User: The target is a DUF1797 domain-containing protein from an unclassified Lactobacillus, possibly just one domain of it. The binder is a nanobody.

Target: MKSELEGIIKRLIAMQDGSGDIKSRHFEKDGKDLAKVTYDEDNKIFQVDEIVSGESYKFDNIDLVAIEIYDILGA

Starting nanobody: QVQLVESGGGLVQAGGSLRLSCTASGRAKLRHIAAWFRQAPGKEREFLATVVGLGGRTYYMDSVKGRFTISRDKGKNTVYLQMDSLKPEDTAVYYCTAYLRGSDGQYYWGQGTQVTVSS

Where do they meet?

Reply: Mainly along a target helix carrying D63, L64, I67, E68, Y70 and D71, beside a strand carrying Y57 and F59. The nanobody uses its three CDR loops, plus framework residues F37, F47 and W109. Numbering is sequential along each chain, not by an antibody scheme. All structures and binding effects here are predicted by computation rather than measured.

User: What does I33Y do in the nanobody's CDR1?

Reply: Its predicted effect is negative. I33 rests against target D71, while the tyrosine mutant has no reliable pose. A large, rigid ring may fit poorly beside the helix.

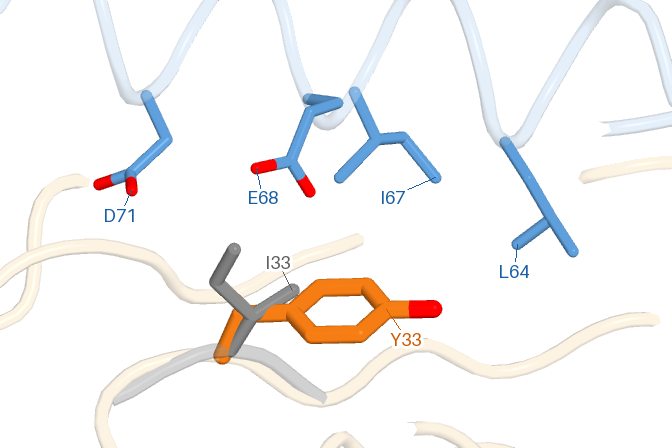
I33Y overlaid on the earlier pose near target L64, I67, E68 and D71, with the old side chain gray, the new one orange and target residues blue. Each close-up shows one of several predicted models, with close polar atoms joined by dashes; some don't hold up in repeat predictions, and the text doesn't count them.

User: And V52N, in CDR2?

Reply: The prediction is negative. V52 lies against target Y70 and D71, and with asparagine the placement becomes uncertain. This spot probably prefers a nonpolar side chain.

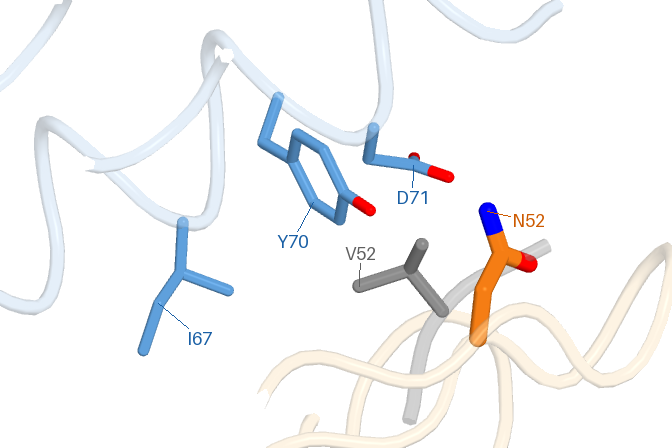
V52N overlaid on the earlier pose near target I67, Y70 and D71.

User: What about R57K+Y99F, in CDR2 and CDR3?

Reply: The predicted effect is neutral, so the start remains the working design. Binder K57 still touches target Y70, though without arginine's hydrogen bond to its backbone. Binder F99 meets target Y57 as tyrosine does, suggesting the hydroxyl is dispensable.

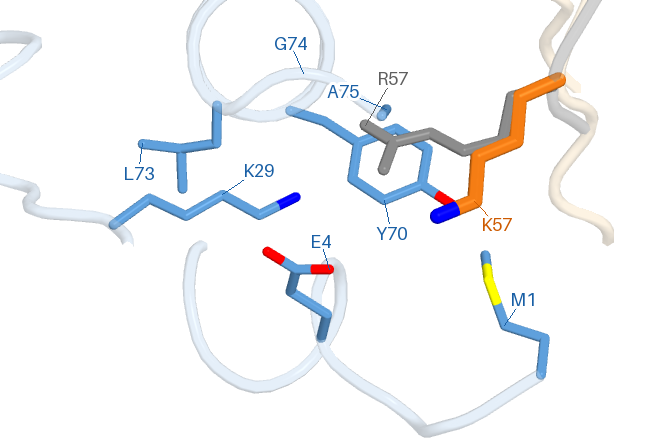
R57K near target M1, Y70, L73 and G74.

User: How does G53L fare in CDR2?

Reply: It comes out neutral in the prediction and is not kept. The glycine's backbone hydrogen bond to target D71 disappears, and leucine finds no lasting partner. The nanobody shifts, losing contacts with target L5 and Y70, while its H32 gains target Y57 and E68. These changes may cancel out.

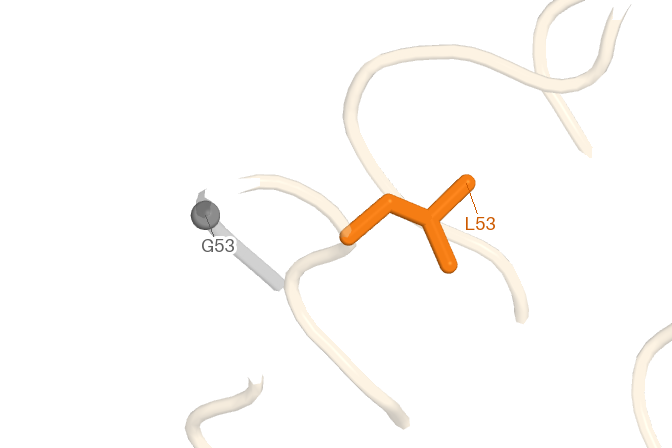
G53L with the old binder overlaid on the new pose, and no target residue close enough to draw.

User: And T50G+Y59L, both in CDR2?

Reply: Together they have a negative predicted effect. Binder T50 touches target I67, while binder Y59 hydrogen-bonds to target S3 and lies against L5 and Y70. The mutant cannot be placed confidently. Both side chains shrink, and either loss could be responsible.

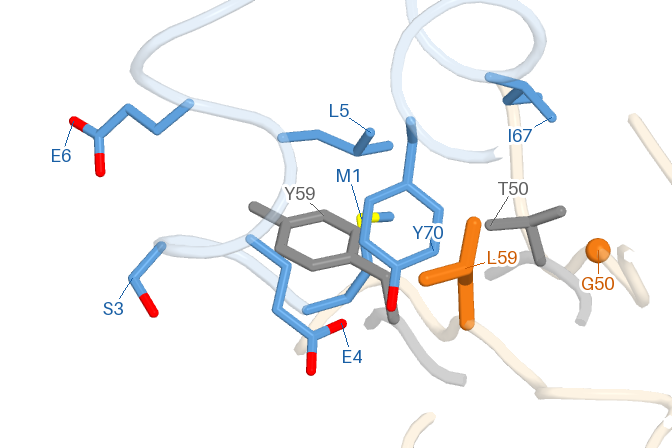
T50G+Y59L near target S3, L5, I67 and Y70.

User: What happens with T50P+Y107K?

Reply: The predicted effect is strongly negative, and no dependable pose emerges. In CDR3, Y107 covers target F59 and L64 and hydrogen-bonds to E68. Lysine removes that ring, while proline may distort the binder strand facing target I67. Their effects cannot be separated.

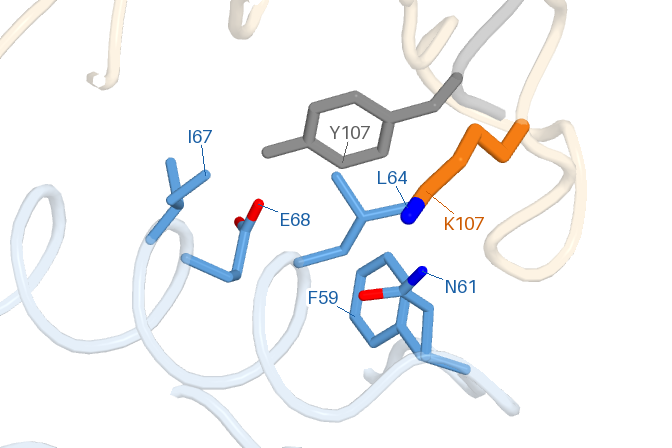
Y107K overlaid on the earlier pose near target F59, L64 and E68.

User: And T50N alone?

Reply: This is strongly negative in the prediction, with no trustworthy pose. Threonine is branched and offers a methyl group, which plausibly suits the nonpolar target I67 better than asparagine, glycine or proline does.

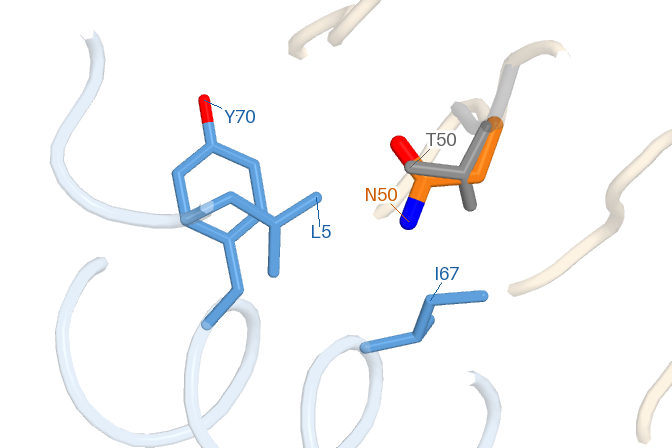
T50N overlaid on the earlier pose near target L5, I67 and Y70.

User: What does Y99L do?

Reply: Its predicted effect is neutral, so it is not adopted. Tyrosine leans on target Y57, whereas leucine only grazes Y57 and E68, and binder R57 picks up target M1. A ring seems unnecessary here.

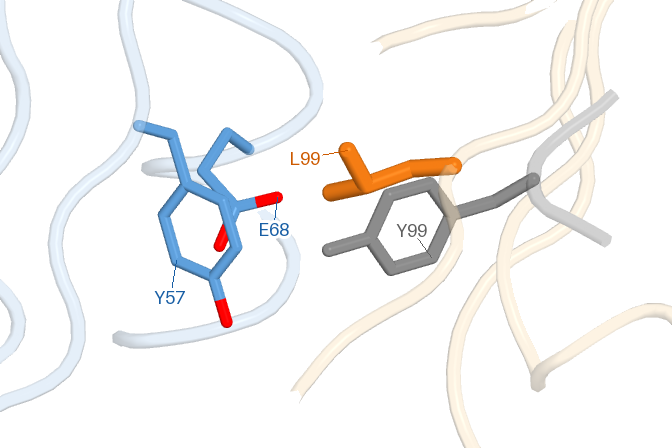
Y99L near target Y57 and E68.

User: What about I33H?

Reply: The prediction is negative. Isoleucine's contact with target D71 gives way to an uncertain pose. As with tyrosine, a ring may be the wrong shape.

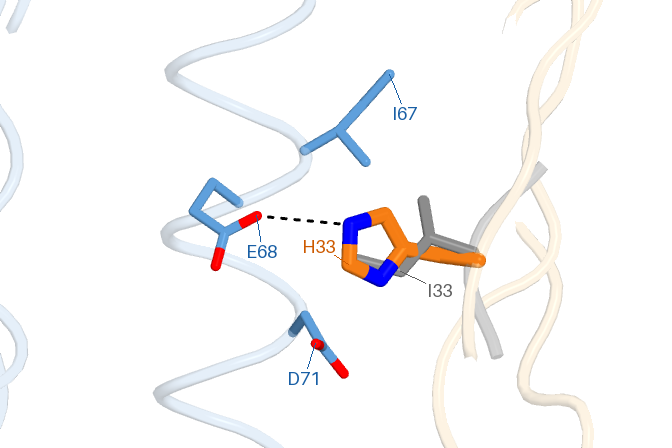
I33H near target I67, E68 and D71.

User: And I33M+Y107N?

Reply: The predicted effect is strongly positive, and this becomes the working design. The pose shifts, and binder M33 reaches target F59, L64, I67 and E68 instead of D71. Binder N107 gives up tyrosine's bond to target E68 but still touches F59 and L64. It also hydrogen-bonds to the side chain and backbone of target D60, and pairs backbones with K58.

Binder H32 gains target Y57 and E68, while binder F47, V52 and G53 lose target L5, Y70 and D71 respectively. Flexible methionine may fill the space between helix and strand while asparagine secures the strand's edge, but neither can take sole credit.

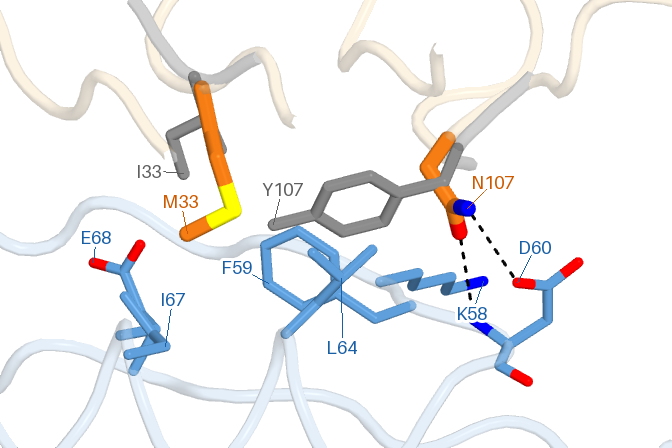
I33M+Y107N near target K58, F59, D60, L64, I67 and E68, with the old binder overlaid on the new pose.

User: What does G105M do in CDR3?

Reply: It has a strongly negative predicted effect. G105 forms a backbone hydrogen bond with target K58. Methionine loses it, though it touches target I45, K58, F59 and D60. The nanobody moves, and its H32 slips off target Y57. Added packing apparently cannot replace the backbone pairing.

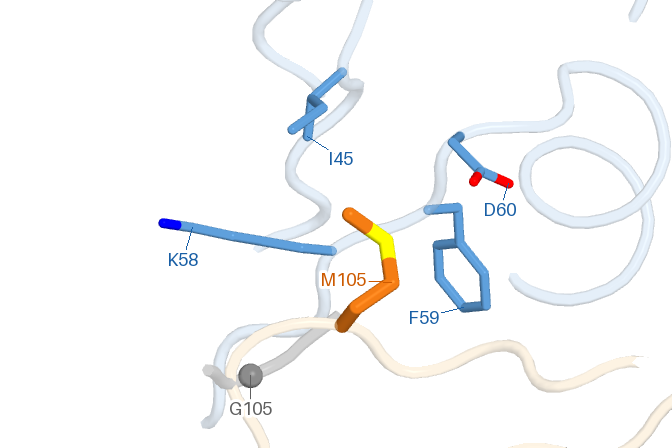
G105M near target I45, K58, F59 and D60.

User: And G105L?

Reply: The prediction is strongly negative here too. Leucine touches target F59 and D60, but the bond to K58 goes, and in the shifted pose binder H32 loses target Y57 and E68. Glycine probably lets the loop lie close to the strand.

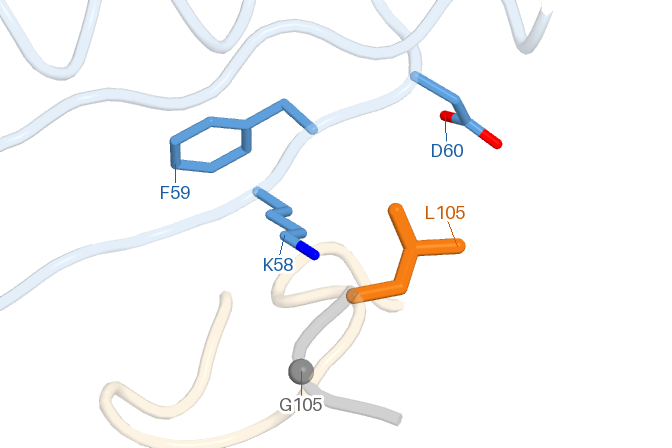
G105L near target K58, F59 and D60.

User: How about R57S+Y99K?

Reply: The pair is strongly negative in the prediction. Binder R57 now forms a salt bridge with target D71, and serine holds no stable contact. Binder K99 trades packing on target Y57 and F59 for a salt bridge to E68. The pose shifts, and binder H32 loses target Y57 and E68. Either substitution could drive the decline.

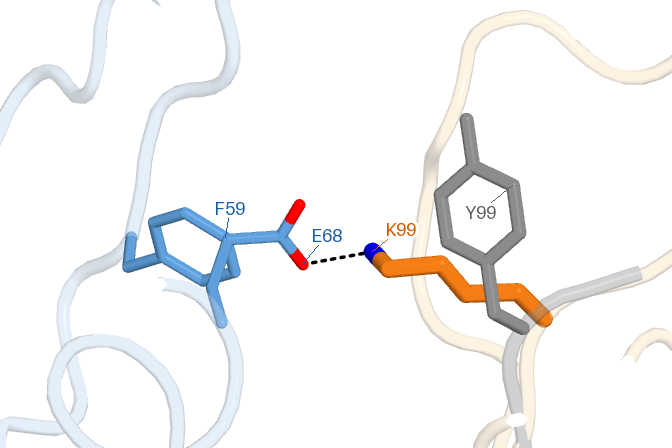
Y99K near target F59 and E68, with the old binder overlaid on the new pose.

User: What about T97I, at the base of CDR3?

Reply: Its predicted effect is strongly negative. T97 sits against target L64, a seemingly good partner for isoleucine, yet the mutant has no reliable pose. Crowding is possible, but the contacts do not settle it.

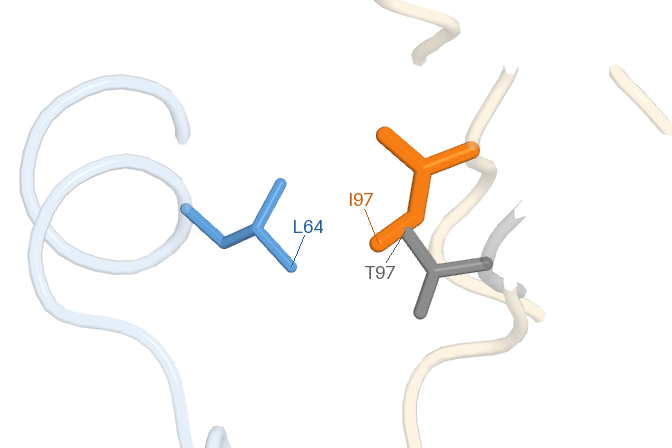
T97I beside target L64.

User: And V52I?

Reply: The predicted effect is positive, and it joins the working design. Valine touches target D71, while isoleucine also reaches E68, although binder Y59 loses target I67. Unlike asparagine, isoleucine stays nonpolar and branched, and its extra carbon likely fills space along the helix.

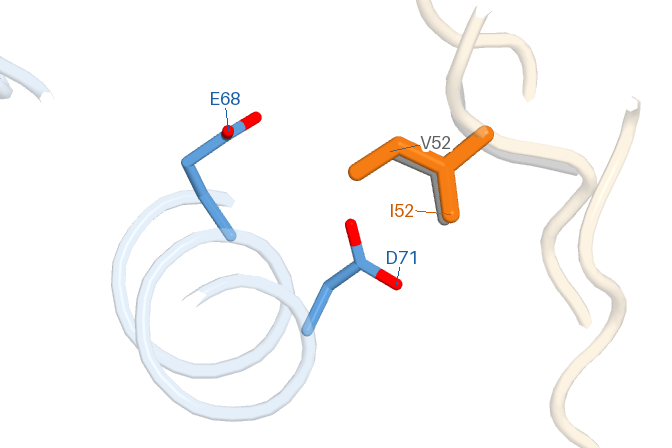
V52I beside target E68 and D71.

User: What does N107M do?

Reply: The prediction is strongly negative. Methionine keeps the packing on target F59 and L64 but loses the hydrogen bonds to D60. Binder Q106 also leaves target I45 and K58, and a new salt bridge from binder R31 to target E55 does not compensate. Asparagine's amide appears important in this pose.

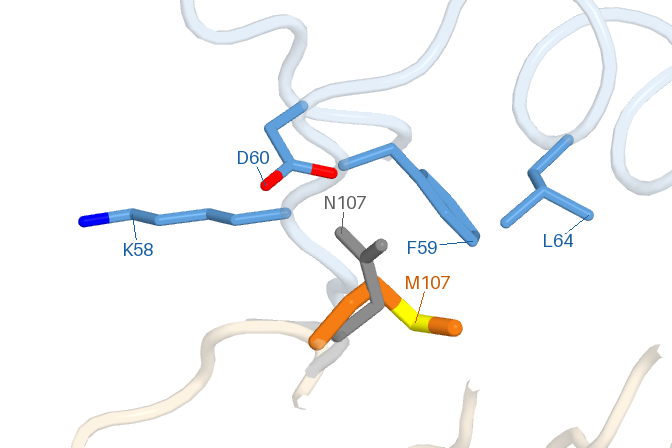
N107M near target K58, F59, D60 and L64.

User: And Y99W?

Reply: The predicted effect is neutral, and the working design stands. Tryptophan extends from target Y57 to F59 and L64 and hydrogen-bonds to the K58 backbone, while binder R31 gains target Y57. However, binder H32, F37 and T50 lose packing on target E68, D63 and I67 respectively. Gains on the strand seem offset along the helix.

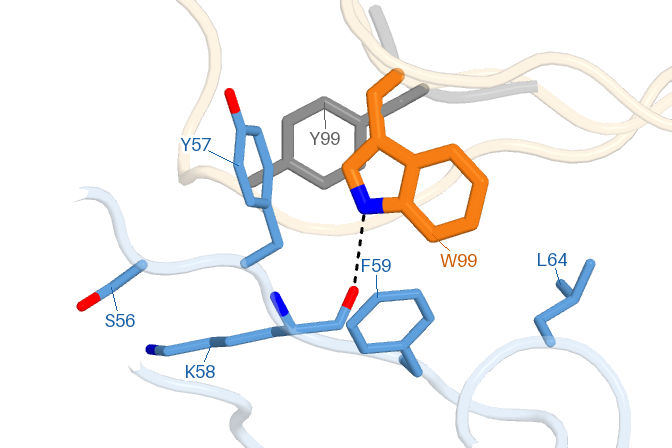
Y99W near target Y57, K58, F59 and L64.

User: How does R57N fare?

Reply: It is negative in the prediction, even though binder R31 gains a salt bridge to target E55. Arginine's salt bridge with target D71 becomes an uncharged hydrogen bond. Together with the lysine and serine mutants, this suggests that length and positive charge matter here.

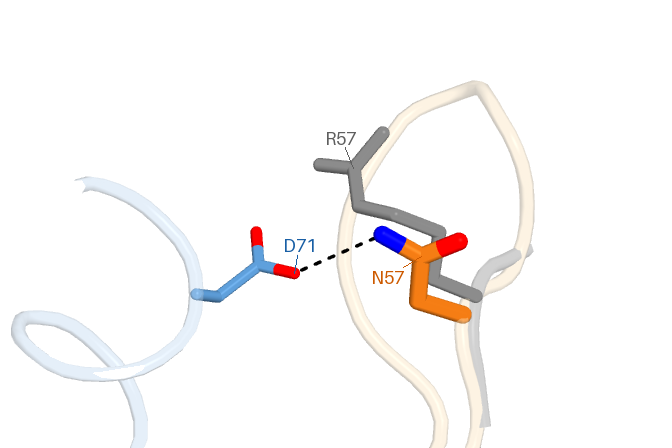
R57N beside target D71.

User: What about Y99I?

Reply: The predicted effect is positive, so it enters the working design. Tyrosine touches target Y57, and isoleucine touches both Y57 and F59. Binder R31 gains the salt bridge to target E55, while binder Q106 loses target I45. Since leucine and tryptophan bring no predicted gain in earlier backgrounds, isoleucine's particular shape may matter more than size or hydrophobicity alone.

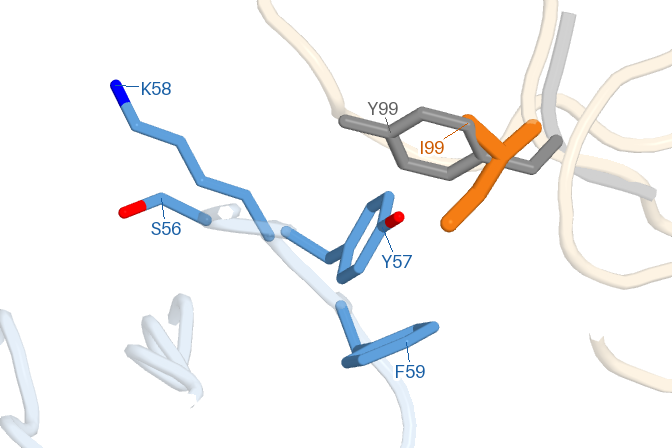
Y99I near target S56, Y57, K58 and F59.

User: Which design is best overall?

Reply: The one carrying I33M+V52I+Y99I+Y107N. Its predicted effect relative to the start is strongly positive, and its interface is modelled with confidence.

Final nanobody: QVQLVESGGGLVQAGGSLRLSCTASGRAKLRHMAAWFRQAPGKEREFLATVIGLGGRTYYMDSVKGRFTISRDKGKNTVYLQMDSLKPEDTAVYYCTAILRGSDGQNYWGQGTQVTVSS

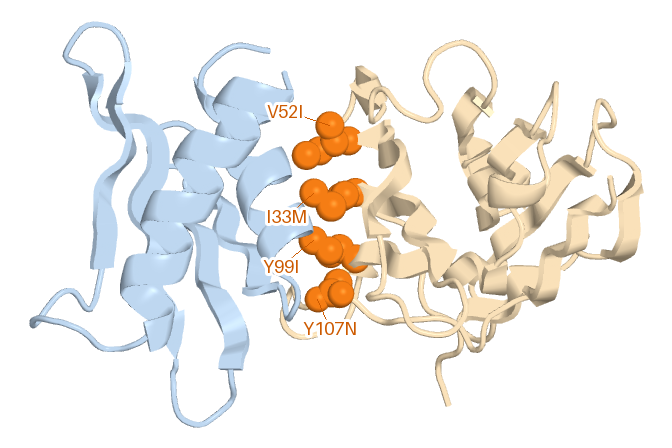
The final complex, with the target pale blue, the binder pale orange and side chains that differ from the start as orange spheres.

User: So what does this target want from a binder?

Reply: The predictions favor a binder that holds both the helix and the neighboring strand. Target Y57, F59, L64 and I67 offer a nonpolar surface, met by flexible methionine at binder position 33, isoleucine at 99, threonines at 50 and 97, and framework F37 and F47. Isoleucine at 52 extends the packing to target E68 and D71.

Around that surface, they favor well-placed polar partners. Binder G105 and N107 pair with the backbone of target K58, and N107 also hydrogen-bonds to target D60. Binder R57 supplies positive charge for target D71, while binder H32 meets target E68 and binder R31 meets target E55.

The predictions argue against rings at binder position 33, asparagine at 50 or 52, short uncharged side chains at 57, isoleucine at 97, bulk at 105 and losing the amide at 107. Extra contacts are not expected to help when they cost the binder its hold elsewhere.